Reshaping a minibinder against an archaeal nascent polypeptide-associated complex protein

A threonine lies on a strand of our target, offering a hydroxyl group among mostly greasy neighbours. The target is the nascent polypeptide-associated complex protein of Thermoplasma volcanium: MIPGRMNSREMRRLMAQMGIKSTEMDDVKKVIFVGKEKDYVIENAQVTMIEAQGVKTFQVVGDFRETPKKQEGKKEETFPEDDIKLVMDQTGVAREKAIEALKAASGEPAQAILNLTQK

We start from this 65-residue minibinder: PIIVYTEQPRGGRLEQRFRASRDVTERQIRLHARIIRLMHPDYSVRSEELRREDGRLVLDLVLER

A model of the two together, with the target as the first chain:
């Protein structure tokens, strides 16, 4: 008999006796923890939420890595990077303003450039 | 209150880290570490270190079999 060999029914019963709820979050593929000085990324993640006595613990298993903080980016824009650069190059505006202009122009860089240059 | 648990297998050892939100007590983080150990019954505790980072509890364990 191998120590710690427990069928899932015995494990669930033991956890239930302790008031522990376990939920597998099968649709989660990547977990990103945004830290003060660095981010923590777990790829190919398997996430289990364990809840006991009013506290939720997220067990995250996967390919763990730390990444340096990148410059603050706003939410990822839906526009191709080439289009954003075109607007910036043609108008001289900052990236955030180029993204705003593209949004107002429904993703069309020619219209965004016109809007920025005409007032 | 939230705890984030990550683990890293290193051969016959299992490195565990529990990171707690500010509203988690020492008693709560240790309880959840014990709960996770139920999932690893063939391991024993090699080391355990509790510390604070920016007012939040961090519990590091190394288990071995």
């Amino acid at each position: 008999m191998i120590p710690g060999r427990m069928n899932s029914r015995e494990m669930r019963r033991l956890m239930a006796q302790m008031g522990i709820k376990s939920t597998e979050m099968d649709d989660v593929k990547k977990v990103i923890f945004v830290g003060k000085e660095k981010d923590y990324v777990i790829e190919n993640a398997q996430v289990t939420m364990i809840e006991a006595q009013g506290v939720k613990t997220f067990q995250v298993v996967g390919d763990f890595r730390e990444t340096p903080k990148k410059q603050e980016g706003k939410k990822e824009e839906t526009f191709p990077e080439d289009d954003i650069k075109l607007v910036m190059d043609q108008t001289g505006v900052a990236r955030e303003k180029a993204i705003e202009a593209l949004k107002a122009a429904s993703g069309e860089p020619a219209q965004a450039i016109l809007n920025l240059t005409q007032k | 209150p939230i705890i984030v648990y990550t683990e890293q297998p290193r051969g016959g050892r299992l490195e565990q880290r529990f990171r707690a939100s500010r509203d988690v007590t020492e008693r709560q983080i240790r309880l959840h570490a014990r709960i996770i150990r139920l999932m690893h019954p063939d391991y024993s505790v090699r080391s355990e270190e509790l510390r604070r980072e920016d007012g939040r509890l961090v519990l590091d364990l190394v288990l071995e079999r």

Structures and outcomes here are computed, not measured, with each swap's effect inferred from a predicted interface.

The binder's first strand pairs with the target's backbone at Lys56, Phe58 and Val60, while its helix lies over that threonine, Thr57. Each variant is made from the best design so far, the parent sequence.

We begin with P1H, H32E and P41S, whose predicted binding falls far short of the parent's. The binder's Pro1 normally rests on target Val55, while its loop residue Pro41 has no steady partner. Its helix residue His32 hydrogen-bonds to target Thr57 and the Ala52 backbone. Burying a charge there may be costly, but the variant cannot be placed reliably, and no swap is isolated.

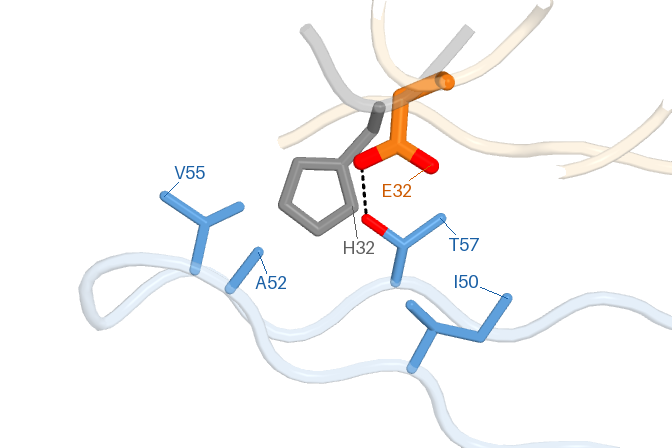
H32E, with the old side chain gray, the new one orange, and target Ile50, Ala52, Val55 and Thr57 blue. Only one of the repeated predictions is pictured each time, with dashes for its possible hydrogen bonds; the text goes by what most predictions agree on, which may be fewer bonds.

Next is H32A alone, which the model suggests lowers affinity. No dependable structure emerges, but alanine lacks the ring that lay against target Ala52, Val55 and Thr57, so both packing and hydrogen bonding are probably lost.

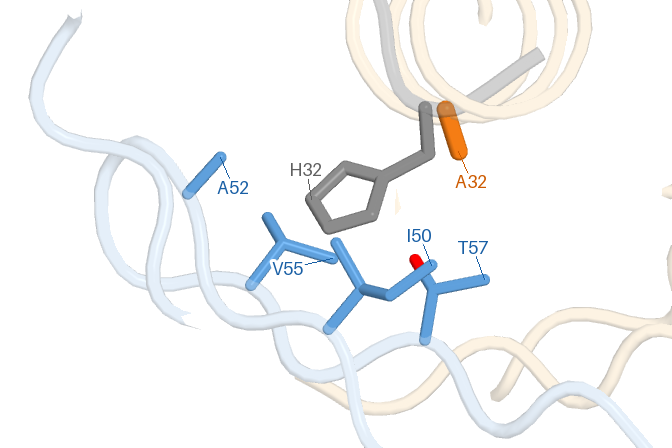
H32A beside target Ile50, Ala52, Val55 and Thr57.

The I3L, E7Q and L38E variant is one to drop, predicted to bind worse. In the parent, the strand's Ile3 covers target Val55 and Thr57, and binder Glu7 meets target Val61. The helix's Leu38 grazes target Met11 and Met18, which may dislike a charged neighbour, though the new arrangement is too uncertain to tell.

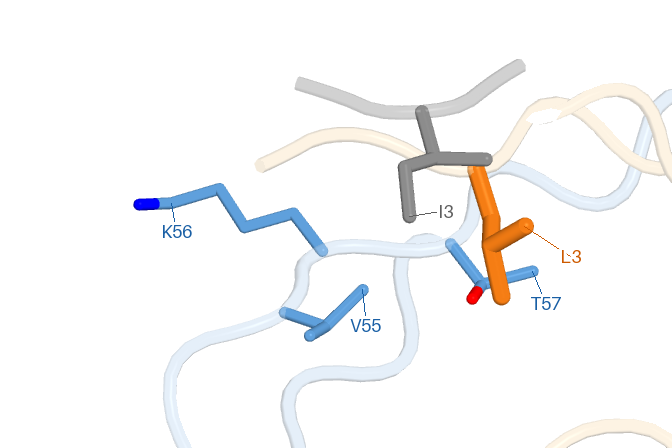
I3L beside target Val55, Lys56 and Thr57.

Following Y5L, E7M and V62I, the complex shows improved predicted binding, and we keep all three. Binder Tyr5 paired with the backbone of target Phe58 and Val60; leucine instead reaches the hydrophobic target residues Ile42 and Phe64. Binder Met7 lets go of target Val61, and position 62, on the binder's fourth strand, stays out of contact. Binder Ile2 takes over Pro1's contacts, suggesting that the strand slides.

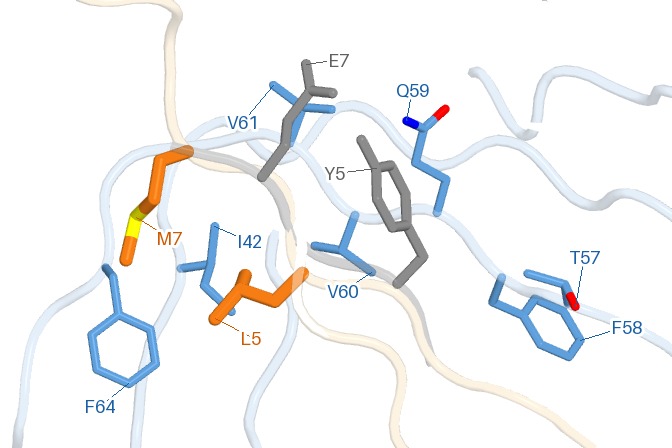
Y5L and E7M near target Ile42, Phe58, Gln59, Val60, Val61 and Phe64.

Judged against this parent, the I2Q, L5W and H32M variant has a far looser modelled hold, with no trustworthy placement. Methionine cannot reproduce the binder histidine's hydrogen bonds. Yet polar glutamine by target Val55, or bulky tryptophan by target Ile42 and Phe64, could also hurt.

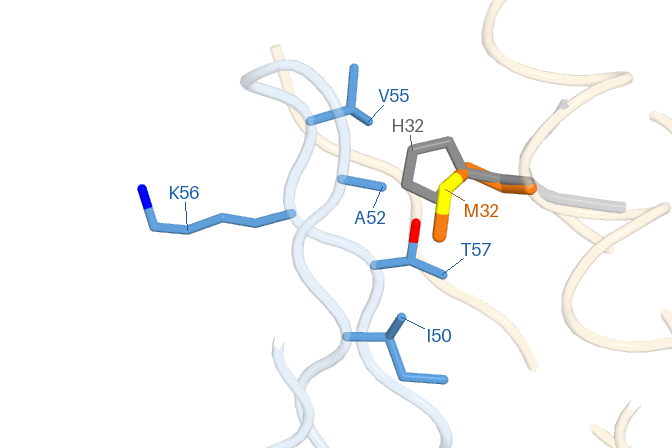
H32M beside target Ile50, Ala52, Val55 and Thr57.

With Q8R and V45P, computed binding outperforms the parent's, so both carry forward. On the binder's first strand, Gln8 only brushed target Gly62 and Asp63, whereas the longer arginine lies against target Phe64. Position 45, on the third strand, has no steady contact either way. The binder shifts again, restoring its Pro1 to target Val55; either swap could be responsible.

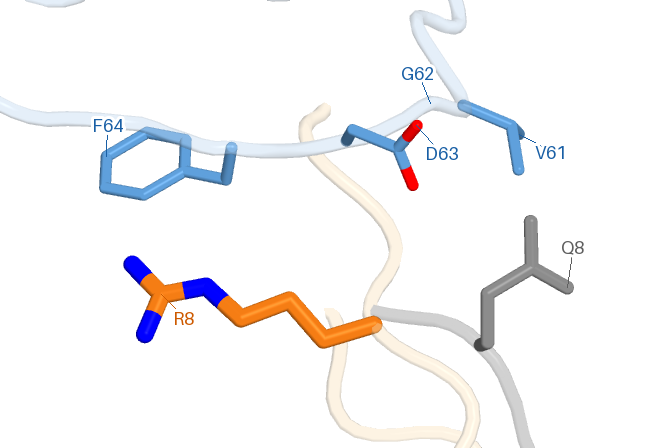
Q8R near target Val61, Gly62, Asp63 and Phe64.

Now take I2D, which the model suggests leaves affinity lower. The binder's isoleucine leaned on target Phe58, and aspartate turns to target Lys56 instead. A backbone hydrogen bond between binder Met7 and target Val60 also disappears. A small charged group seems a poor partner for that aromatic ring.

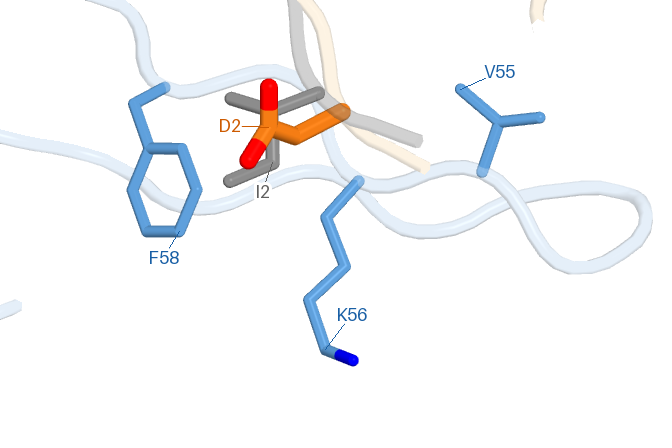
I2D beside target Val55, Lys56 and Phe58.

The I3L, L5S and M39L variant is a discard, expected to bind worse. Binder positions 3 and 5 keep their strand pairing, and helix position 39 still touches target Met15 and Ile50. Elsewhere binder Arg8 loses target Phe64 while other contacts form, so there is no clear explanation.

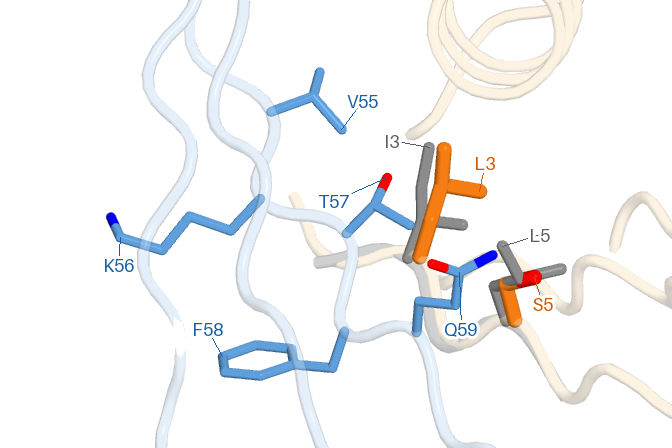
I3L and L5S along target Val55 to Gln59.

Following H32N, predicted binding is impaired. Asparagine still hydrogen-bonds to target Thr57, but loses the ring's packing and its bonds to the target backbone at Ala52 and Val55, and the binder shifts. Reaching the threonine apparently replaces only part of what histidine does.

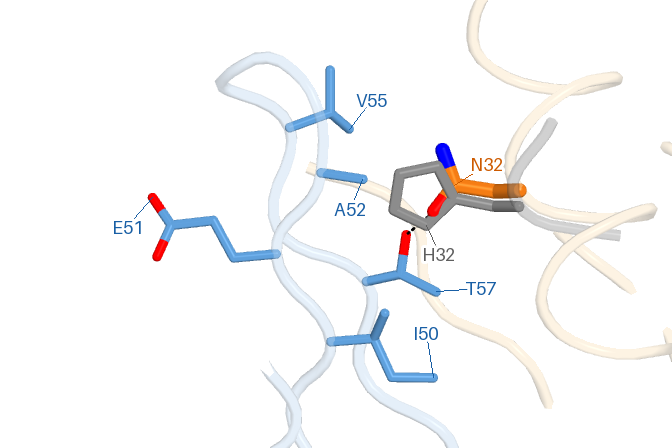
H32N beside target Ile50, Ala52, Val55 and Thr57.

Against the parent, the T6V, L31Y and H40N variant's modelled hold is slightly firmer, and it becomes the parent sequence. On the binder's strand, Val6 trades a hydroxyl for a methyl and touches target Ile42 as well as Phe33. On its helix, the larger Tyr31 adds target Ala52 to Gln53. Loop position 40 loses a glancing contact with target Gln59. The added packing plausibly helps, though we cannot divide the credit.

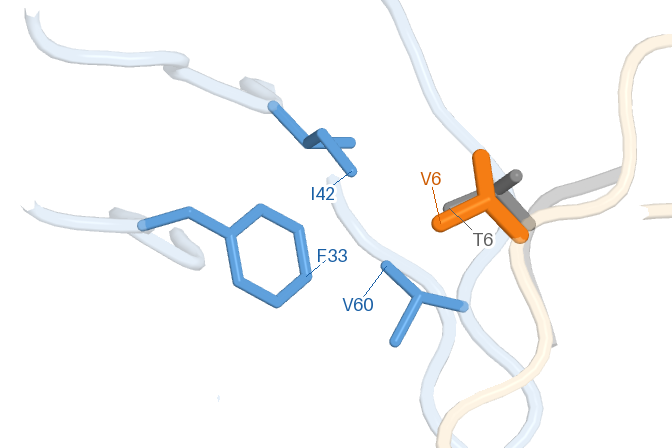
T6V near target Phe33, Ile42 and Val60.

With I2Y, R8M and H32T, predicted binding roughly parallels the parent's, and the parent stays. Binder Tyr2 only skims target Phe58, while binder Met8 keeps target Phe64, suggesting that this contact needs no charge. Binder Thr32 touches target Thr57 without histidine's hydrogen bonds. The contacts do not explain why that loss is tolerated here.

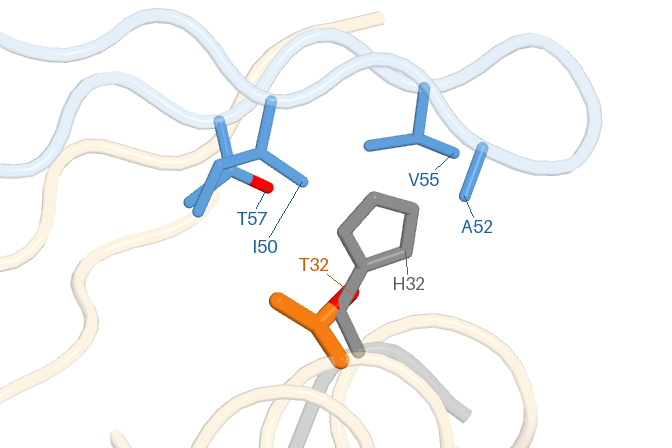
H32T beside target Ile50, Ala52, Val55 and Thr57.

For M7K, Q28E and Y31L, the model suggests lower affinity than before. Binder Met7 lay against target Gln59 and Val61 and paired with Val60; lysine hardly reaches that stretch. On the helix, position 28 keeps target Val55, but position 31 loses target Ala52. The binder also shifts, perhaps because both strand and helix have loosened.

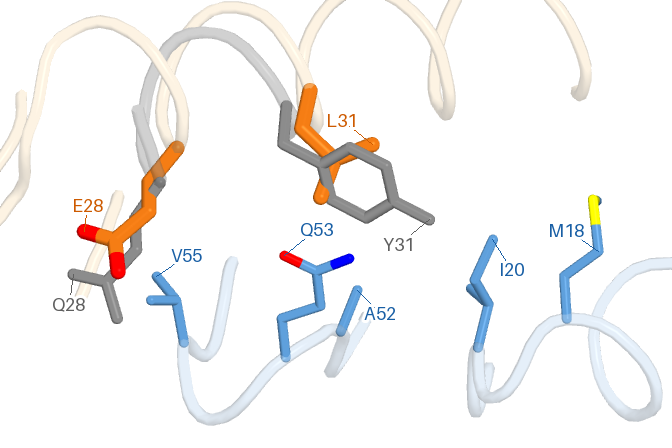
Y31L and Q28E near target Met18, Ile20, Ala52, Gln53 and Val55.

The Q16N variant is a keeper, predicted to bind slightly better. This shortens a side chain on the binder's second strand, where neither residue steadily touches the target. Binder Met7 loses target Gln59, which does not explain a gain.

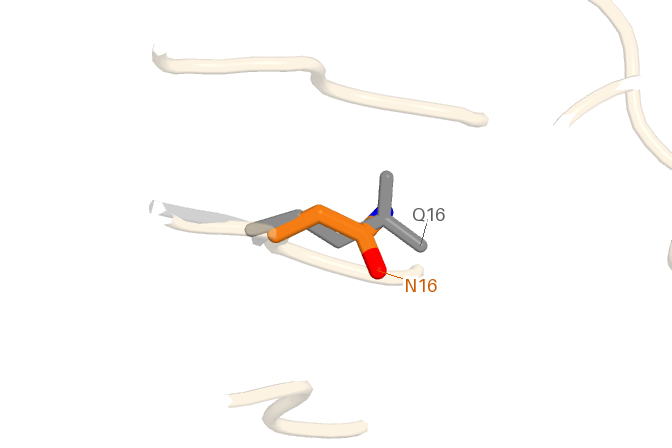
Q16N, with no target residue close enough to draw.

Following I3F, Y31V and H32A, computed binding is badly impaired, and no reliable complex emerges. Phenylalanine may crowd target Val55 and Thr57, where isoleucine fitted, while both helix swaps remove rings that covered target Ala52. H32A was unfavorable alone in an earlier parent, so it probably contributes.

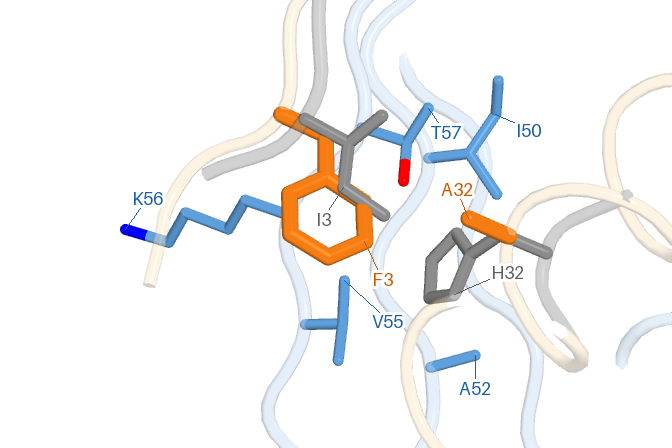
I3F and H32A near target Ile50, Ala52, Val55, Lys56 and Thr57.

Judged against the parent, the L5V, V6I and H32Q variant's predicted hold is looser. Binder Val5 keeps its backbone pairing but loses leucine's packing against target Thr57 and Gln59, while binder Ile6 gains target Phe64. Glutamine at 32, like asparagine, retains only the hydrogen bond to target Thr57. Thinner cover around that threonine may be the cost.

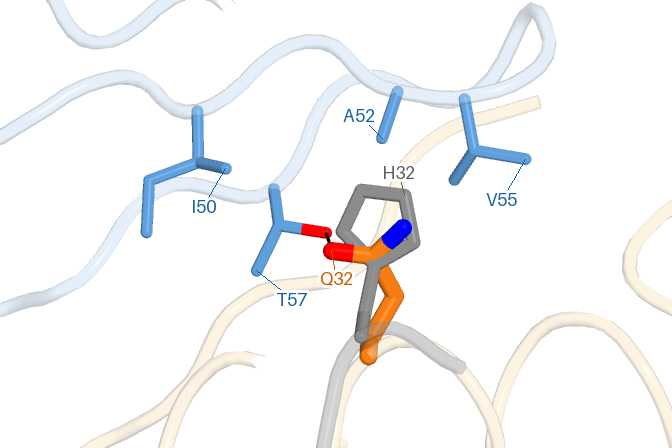
H32Q beside target Ile50, Ala52, Val55 and Thr57.

The best design therefore carries Y5L, T6V, E7M, Q8R, Q16N, L31Y, H40N, V45P and V62I: PIIVLVMRPRGGRLENRFRASRDVTERQIRYHARIIRLMNPDYSPRSEELRREDGRLVLDLILER

It is predicted to bind far better than the start, with moderate confidence in its interface.

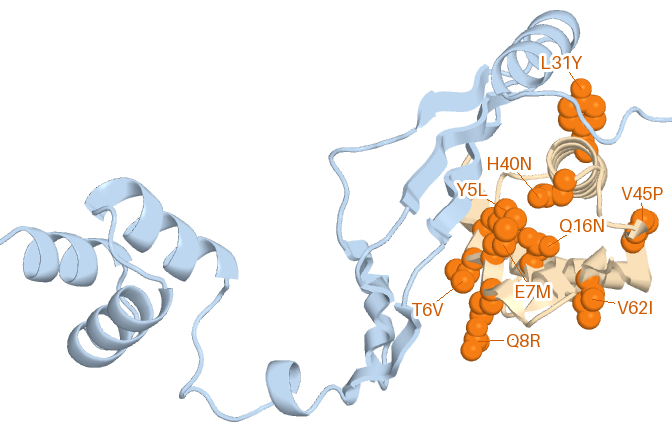
The final complex, with the target pale blue, the binder pale orange, and side chains that differ from the start as orange spheres.

So what does this target want? The predictions favor a binder strand paired with target Lys56, Phe58 and Val60 and lined with hydrophobic side chains: Ile2 for target Phe58, Ile3 and Leu5 around target Thr57, Val4 and Val6 for target Phe33, and Met7 for target Val61. A long side chain at binder position 8 reaches target Phe64. Most of these preferences rest on contacts and grouped swaps.

On the binder's helix, they favor His32, which both packs and hydrogen-bonds at target Ala52, Val55 and Thr57. Beside it, binder Tyr31 covers target Ala52 and Gln53, while binder Ile35, Leu38 and Met39 meet the greasy patch around target Met15, Met18 and Ile50. They disfavor aspartate at position 2, possibly new charges at other hydrophobic contacts, and replacing His32, where only threonine, alongside other swaps, breaks even.